# A nanobody against a DUF3240 family protein, one mutation at a time

The starting design was a nanobody (VHH) whose CDR2 and CDR3 lay along a helix of its target, a DUF3240 family protein from Alphaproteobacteria.

Target sequence: MGAALCKLTLIYPPASEESLLAVIDELEPALPGFTTLKCDGHGAGFAHASPSERVRGRAERRCLMTVLPEAQAQTLLLTIKQEAPIPSLMYWIEPVNAAGRLQ

Starting nanobody: QVQLQESGGGLVQAGGSLRLSCAASGNLSGFALLGWYRQAPGKERELVASILTRSITNYADSVKGRFTISRDNAKNTVYLQMNSLKPEDTAVYYCAAGRYASTLTLRFSESDFDYWGQGTQVTVSS

Structure prediction before any mutation:
Amino acid sequence: MGAALCKLTLIYPPASEESLLAVIDELEPALPGFTTLKCDGHGAGFAHASPSERVRGRAERRCLMTVLPEAQAQTLLLTIKQEAPIPSLMYWIEPVNAAGRLQ
Amino acid sequence: QVQLQESGGGLVQAGGSLRLSCAASGNLSGFALLGWYRQAPGKERELVASILTRSITNYADSVKGRFTISRDNAKNTVYLQMNSLKPEDTAVYYCAAGRYASTLTLRFSESDFDYWGQGTQVTVSS
């Protein structure tokens, strides 16, 4: 019986990416896969940004997205909390009706 | 699914050591959470050690520094090394496995574990 699928999105500073990927590499069970993007963050986190980020009006961030069982998303979040605490990491979870390889 | 079988229990004098083993019939790599529970006569079953993923461990205060949990996915085995044993450690010890950890703390409940062993008796004489 599989768990319901969701999309987990993580937003984090670029400097934290190596630690985050190390956590992901050690997961049991392994993630089915994920995608990363470069992005700019705006909003409340800006008040704690570096001087250069405040001048530009945005904070450089990375975005990691993965589609996985909802229970596995919770496992990943707990593992990150324990192994790679990232103070400004933001996450959210969205339901996914279906996902798969088309071929 | 998976069957779990404990071994290594027995009678030991206080101050001694035992190593419990828990053999799994399937791949442990499919389980995020592994743990050891114990139940002493007249007491509720308690989680004494857990390991999340490959290396994140947590211990009950009563066993910290004396017990060590580990997993060996290649041998499909979970271990509990128990050192400096006390009479208060006398209990039936159970191995347990959960596919996912569904909480954001290391304070796992029995509902986080899907599979359970039959238990092995550990008796510590004074």

Binder residues Leu52, Leu104, Leu106 and Phe108 gathered around the target's Leu78, and the backbone of binder Ala101 hydrogen-bonded to target Thr75. Beside this helix, CDR2 met an acidic patch formed by the target's Glu26 and Glu28. Numbering is sequential along each chain, not an antibody scheme.

All structures and binding outcomes here are predictions from a modelled interface, not measurements. A script chose each mutation and applied it to the working design, meaning the best one so far.

## 1. Y100N

The binder's Tyr100, in CDR3, rested against target Pro29, Pro69, Ala71 and Gln72. With asparagine there, predicted affinity was lower. Asn100 gained a hydrogen bond to target Thr75, which binder Ala32 now also touched. That apparently did not repay the loss of both proline contacts and of the backbone-to-backbone bond between binder Ala101 and Thr75.

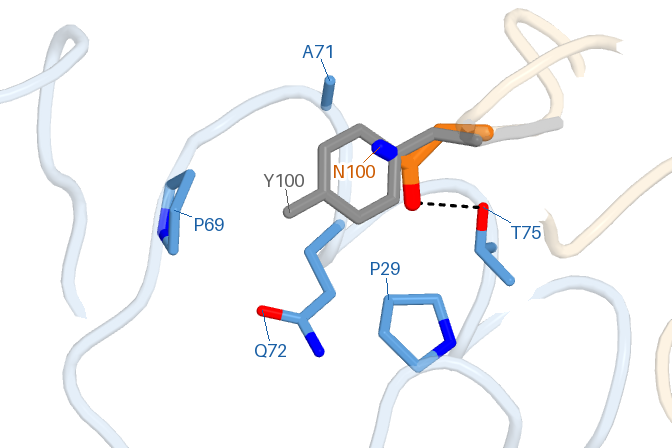
Y100N, with the old side chain in gray, the new one in orange, and target Pro29, Pro69, Ala71, Gln72 and Thr75 in blue. In every panel, a dashed line is a polar contact in that particular model; the text follows the consensus of the predictions, so the two can differ.

## 2. I56A

In CDR2, Ile56 lay across the target's Thr79, Gln82 and Glu83. Trimming it to alanine lowered predicted affinity. Ala56 reached only Gln82, suggesting that the missing carbons had supplied useful packing. Binder Arg54 also lost its salt bridge to target Glu26, and binder Ala101 its bond to the target's Thr75 backbone.

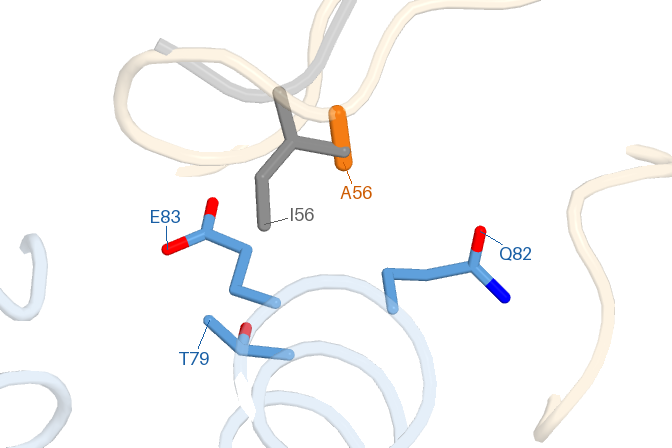
I56A beside target Thr79, Gln82 and Glu83.

## 3. S29P

Proline replaced CDR1's Ser29, which only grazed target Glu28 and Pro29. Predicted affinity was much lower, and the mutant could not be placed reliably. Such light contacts do not explain the drop, though proline may have distorted the loop by restricting its backbone.

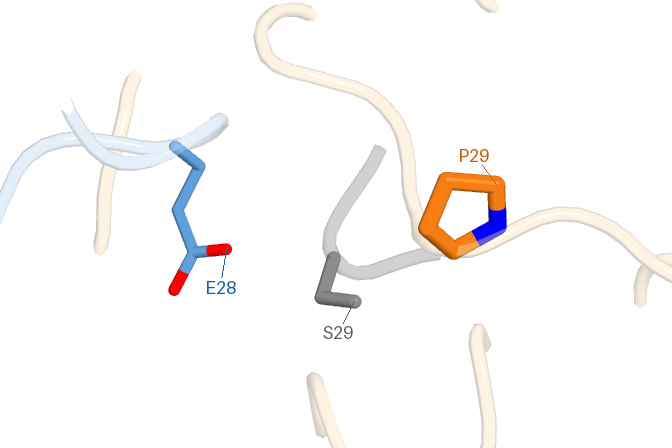
S29P laid onto the working design's pose, near target Glu28.

## 4. I56Q

This mutant put glutamine where binder Ile56 met target Thr79, Gln82 and Glu83. The result was far lower predicted affinity, with no dependable binding geometry. A flexible polar amide is probably a poor substitute for compact hydrocarbon against this helix.

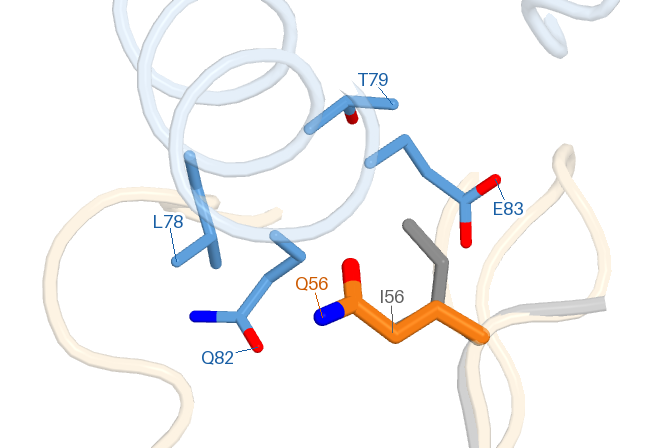
I56Q overlaid on the earlier pose, with target Thr79, Gln82 and Glu83.

## 5. F31D

Phe31 of CDR1, in marginal contact with target Glu28, became aspartate. Predicted affinity fell sharply, and the complex was left uncertain. A negative charge near the acidic patch could be unfavorable, or the ring may have been supporting the binder's own loops.

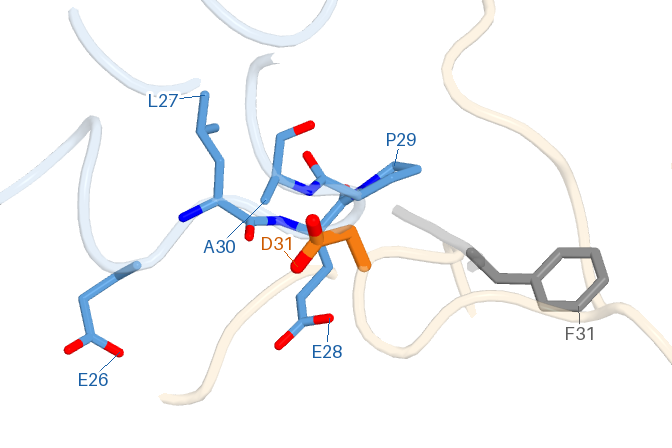
F31D on the earlier pose, alongside target residues Glu26 through Ala30.

## 6. R54E

The binder's Arg54 lay against target Glu26 and Glu28 and formed salt bridges with both. Reversing its charge gave much lower predicted affinity. No trustworthy pose emerged, but glutamate would be expected to turn that attraction into repulsion.

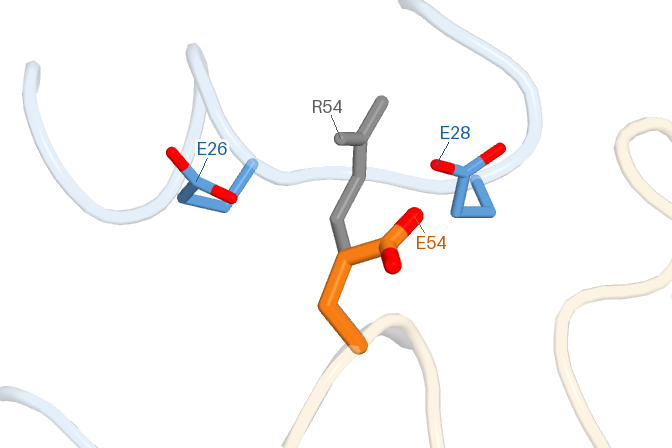
R54E superimposed on the earlier pose, with target Glu26 and Glu28.

## 7. L104V

CDR3's Leu104 touched target Leu77 and Leu78, while its backbone hydrogen-bonded to target Lys81. The valine mutant had lower predicted affinity. Val104 merely brushed target Gln74, Leu78 and Lys81, and binder Thr53 lost contact with target Thr79. Valine is also hydrophobic, but it seems too short to reach the leucines properly.

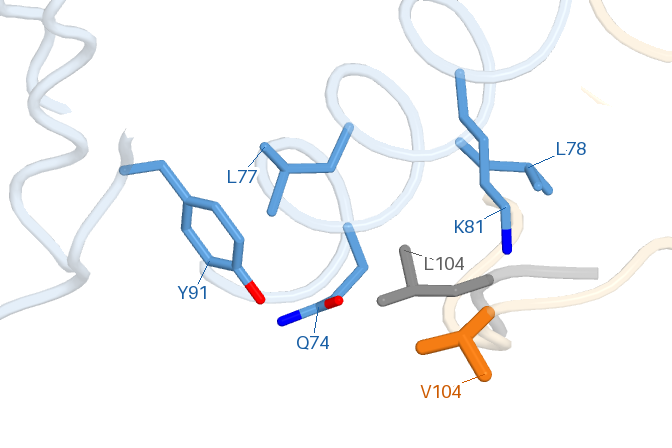
L104V among target Gln74, Leu77, Leu78, Lys81 and Tyr91.

## 8. F31T

Here threonine replaced binder Phe31, which had only skimmed target Glu28. Predicted affinity was far lower, and the binding mode was unresolved. Since a neutral residue also fared badly, loss of the ring is a likelier common cause than aspartate's charge, although the target contacts do not show why.

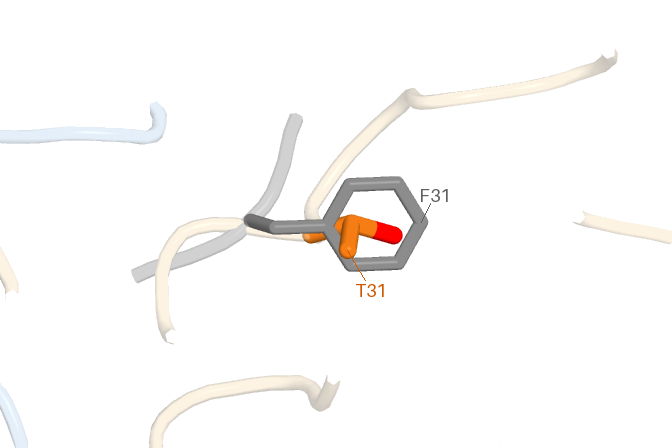
F31T on the earlier pose, with no target residue close enough to draw.

## 9. Y100L

Leucine took the place of binder Tyr100 against target Pro29, Pro69, Ala71 and Gln72. A large drop in predicted affinity followed, without a reliable pose. Aromatic rings often stack well on prolines, so hydrophobicity alone may be insufficient here.

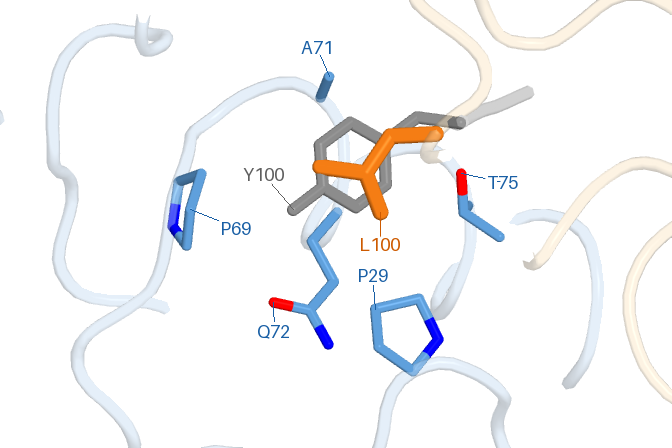
Y100L with target Pro29, Pro69, Ala71, Gln72 and Thr75.

## 10. R54H

Binder Arg54, the salt-bridge partner of target Glu26 and Glu28, was changed to histidine. Predicted affinity came out much lower, and the placement was uncertain. Histidine is shorter and mostly uncharged at neutral pH, so this and R54E both suggest a need for positive charge with a long reach.

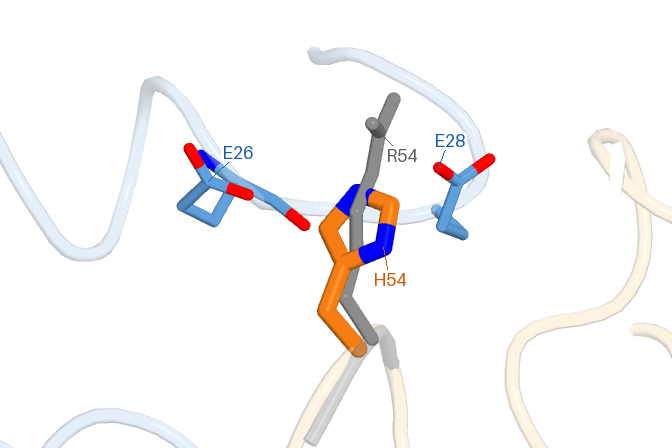
R54H laid onto the earlier pose beside target Glu26 and Glu28.

## 11. L104W

Tryptophan was introduced where binder Leu104 met target Leu77 and Leu78. This mutant showed far lower predicted affinity and no convincing complex. Taken with valine, it suggests a site sensitive to size, where the indole ring is too bulky.

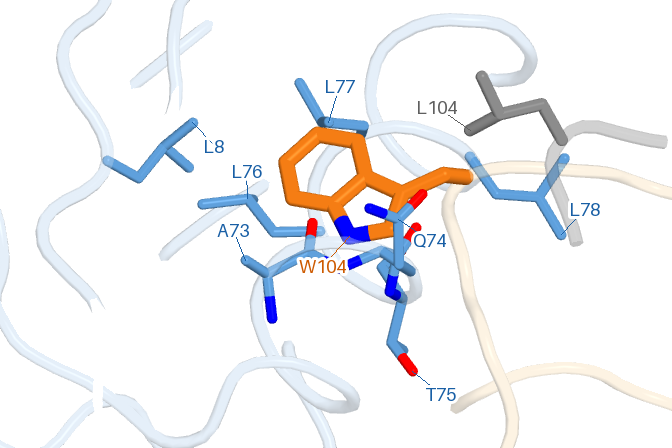
L104W on the earlier pose, with target Leu8 and Ala73 through Leu78.

## 12. L106Y

Leu106 in CDR3 sat against the target's Leu78 and Gln82. Tyrosine made predicted affinity much lower. Its contacts could not be established, but a larger ring with a polar tip may crowd the hydrophobic cluster around Leu78.

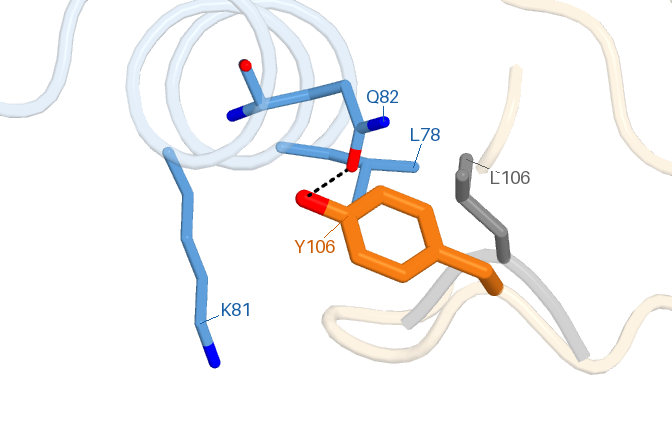
L106Y next to target Leu78, Lys81 and Gln82.

## 13. T53R

CDR2's Thr53, which leaned on target Thr79, became arginine. Predicted affinity dropped steeply, leaving no well-defined pose. Although target glutamates lie nearby, arginine may simply be too large for this position.

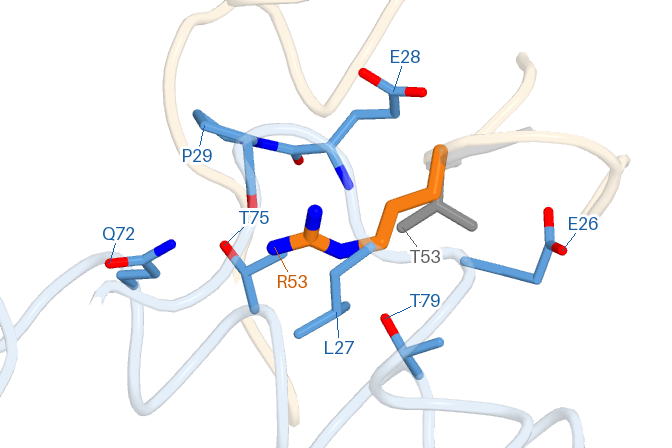
T53R overlaid on the earlier pose, near target Glu26, Leu27, Glu28, Thr75 and Thr79.

## 14. I56T

Threonine replaced binder Ile56 over target Thr79, Gln82 and Glu83. Predicted affinity was again far lower, with the orientation in doubt. Threonine keeps isoleucine's branching, yet like glutamine it fared worse than alanine, so polarity here seems more costly than lost bulk.

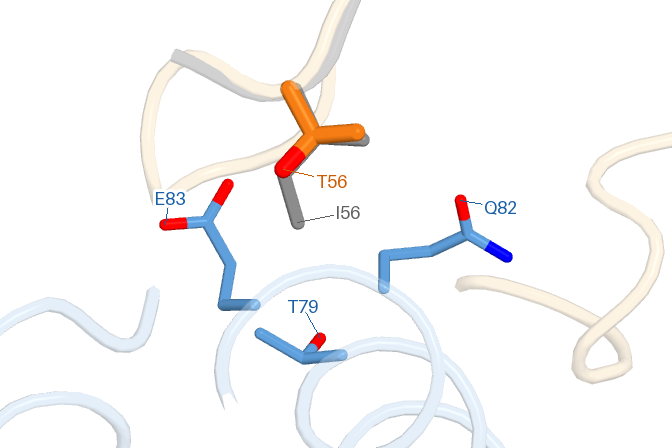
I56T on the earlier pose, facing target Thr79, Gln82 and Glu83.

## 15. S55R

Ser55 of CDR2 made only glancing contact with target Glu83. With arginine, predicted affinity was higher, and this mutant became the working design. Arg55 formed a salt bridge with target Glu26, while binder Arg54 gave up its own. The likely benefit was that target Glu26 and Glu28 each had an arginine instead of sharing one.

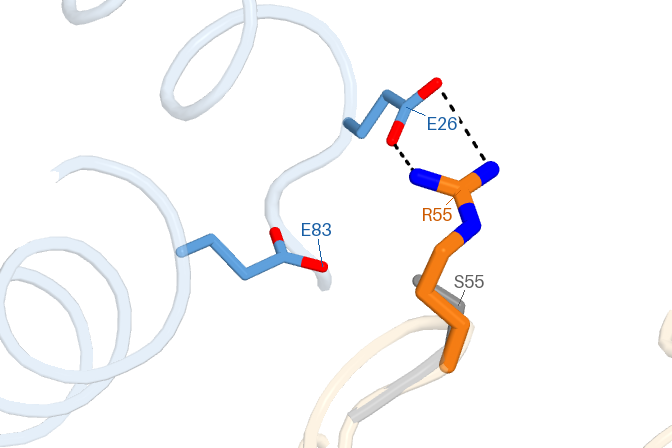
S55R with target Glu26 and Glu83.

## 16. G98A

On the S55R background, alanine replaced CDR3's Gly98, which had no persistent contact with the target. Predicted affinity was essentially unchanged, and the mutation was not kept. Ala98 made no lasting contact either, so its methyl group appeared to be tolerated without contributing.

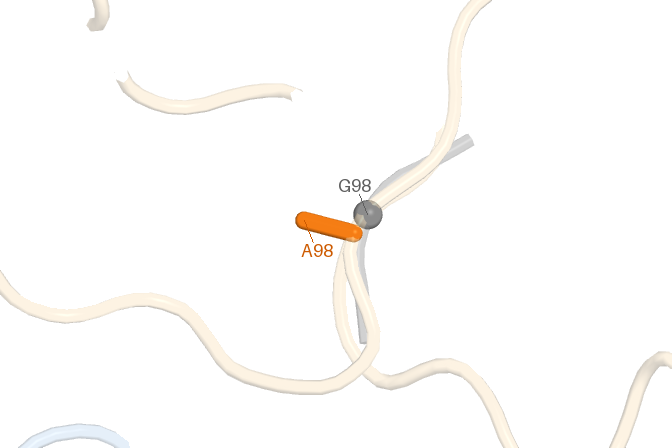
G98A, with no target residue near enough to show.

## 17. T53L

Binder Thr53, in contact with target Thr79, was exchanged for leucine. Predicted affinity was lower than for the working design. Leu53 reached target Leu27 and Glu28 as well as Thr79, but packing was lost between binder Arg54 and Glu28, and between binder Leu104 and target Leu78. Leucine may have covered polar groups of Glu28 without offering a hydrogen bond.

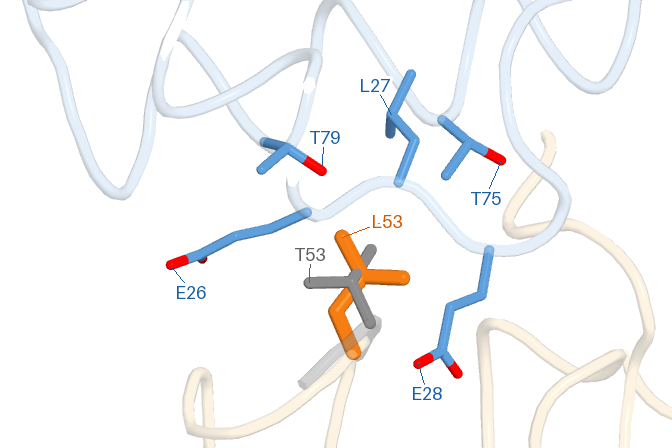
T53L among target Glu26, Leu27, Glu28, Thr75 and Thr79.

## 18. Y100T

Threonine replaced binder Tyr100, whose ring had covered target Pro29, Pro69, Ala71 and Gln72. The mutant had much lower predicted affinity and could not be positioned with confidence. As with asparagine and leucine, a smaller side chain probably could not span this surface.

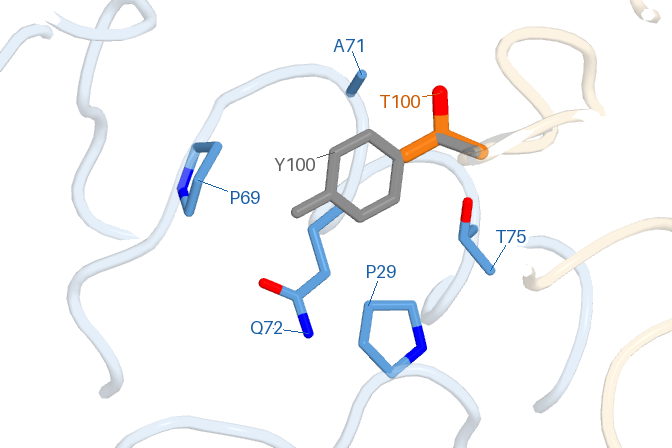
Y100T beside target Pro29, Pro69, Ala71, Gln72 and Thr75.

## 19. T53Q

Glutamine went in where binder Thr53 touched target Thr79. Predicted affinity was higher, and T53Q joined S55R in the working design. Gln53 kept the Thr79 contact, reached target Leu27 and hydrogen-bonded to the backbone of target Glu28. Binder Arg54 lost its packing against target Glu26 and Glu28, as did binder Leu104 against target Leu78. Leucine had similar reach and similar losses, which points to the hydrogen bond as the difference.

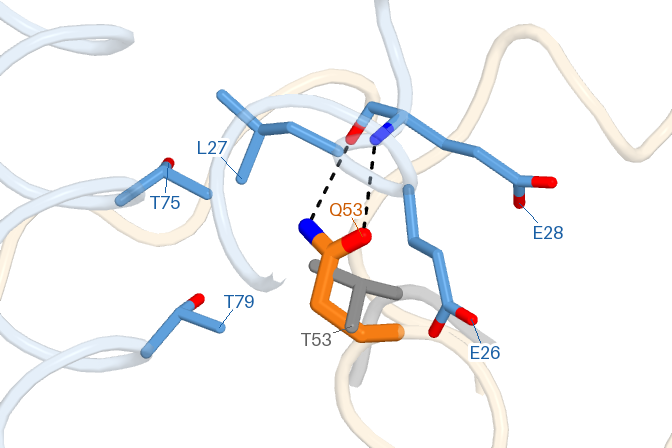
T53Q with target Glu26, Leu27, Glu28, Thr75 and Thr79.

## What this target wants from a binder

The best design carried T53Q and S55R. Its predicted affinity was much higher than the starting design's, though confidence in its modelled interface was only moderate.

Final nanobody: QVQLQESGGGLVQAGGSLRLSCAASGNLSGFALLGWYRQAPGKERELVASILQRRITNYADSVKGRFTISRDNAKNTVYLQMNSLKPEDTAVYYCAAGRYASTLTLRFSESDFDYWGQGTQVTVSS

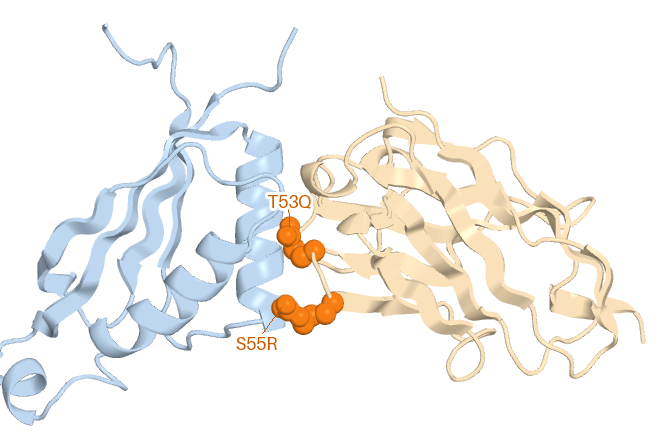
The whole final complex, with the target pale blue, the binder pale orange, and the T53Q and S55R side chains as orange spheres.

Along the target's helix, the predictions favor closely fitted hydrophobic side chains. Binder Leu52, Leu106 and Phe108 surrounded target Leu78, binder Leu104 met target Leu77, and binder Ile56 covered target Thr79, Gln82 and Glu83. They also favor keeping the ring of binder Tyr100 against target Pro29, Ala71 and Gln72. The backbones of binder Ala101 and Leu104 added hydrogen bonds to target Thr75 and Lys81, respectively.

At the acidic patch, the predictions favor arginine at binder positions 54 and 55, with a neutral hydrogen-bonding glutamine at 53. In the final model, Arg55 bridged target Glu26 and Glu83. Target Glu28 formed salt bridges with binder Arg54 and framework Arg71, plus a hydrogen bond with framework Asn73.

On the binder, the predictions argue against polar or small residues at 56, resizing Leu104, enlarging Leu106, removing the positive charge at 54, and placing arginine or leucine at 53. They also favor keeping Phe31 and avoiding proline at 29, even though both positions made little contact with the target.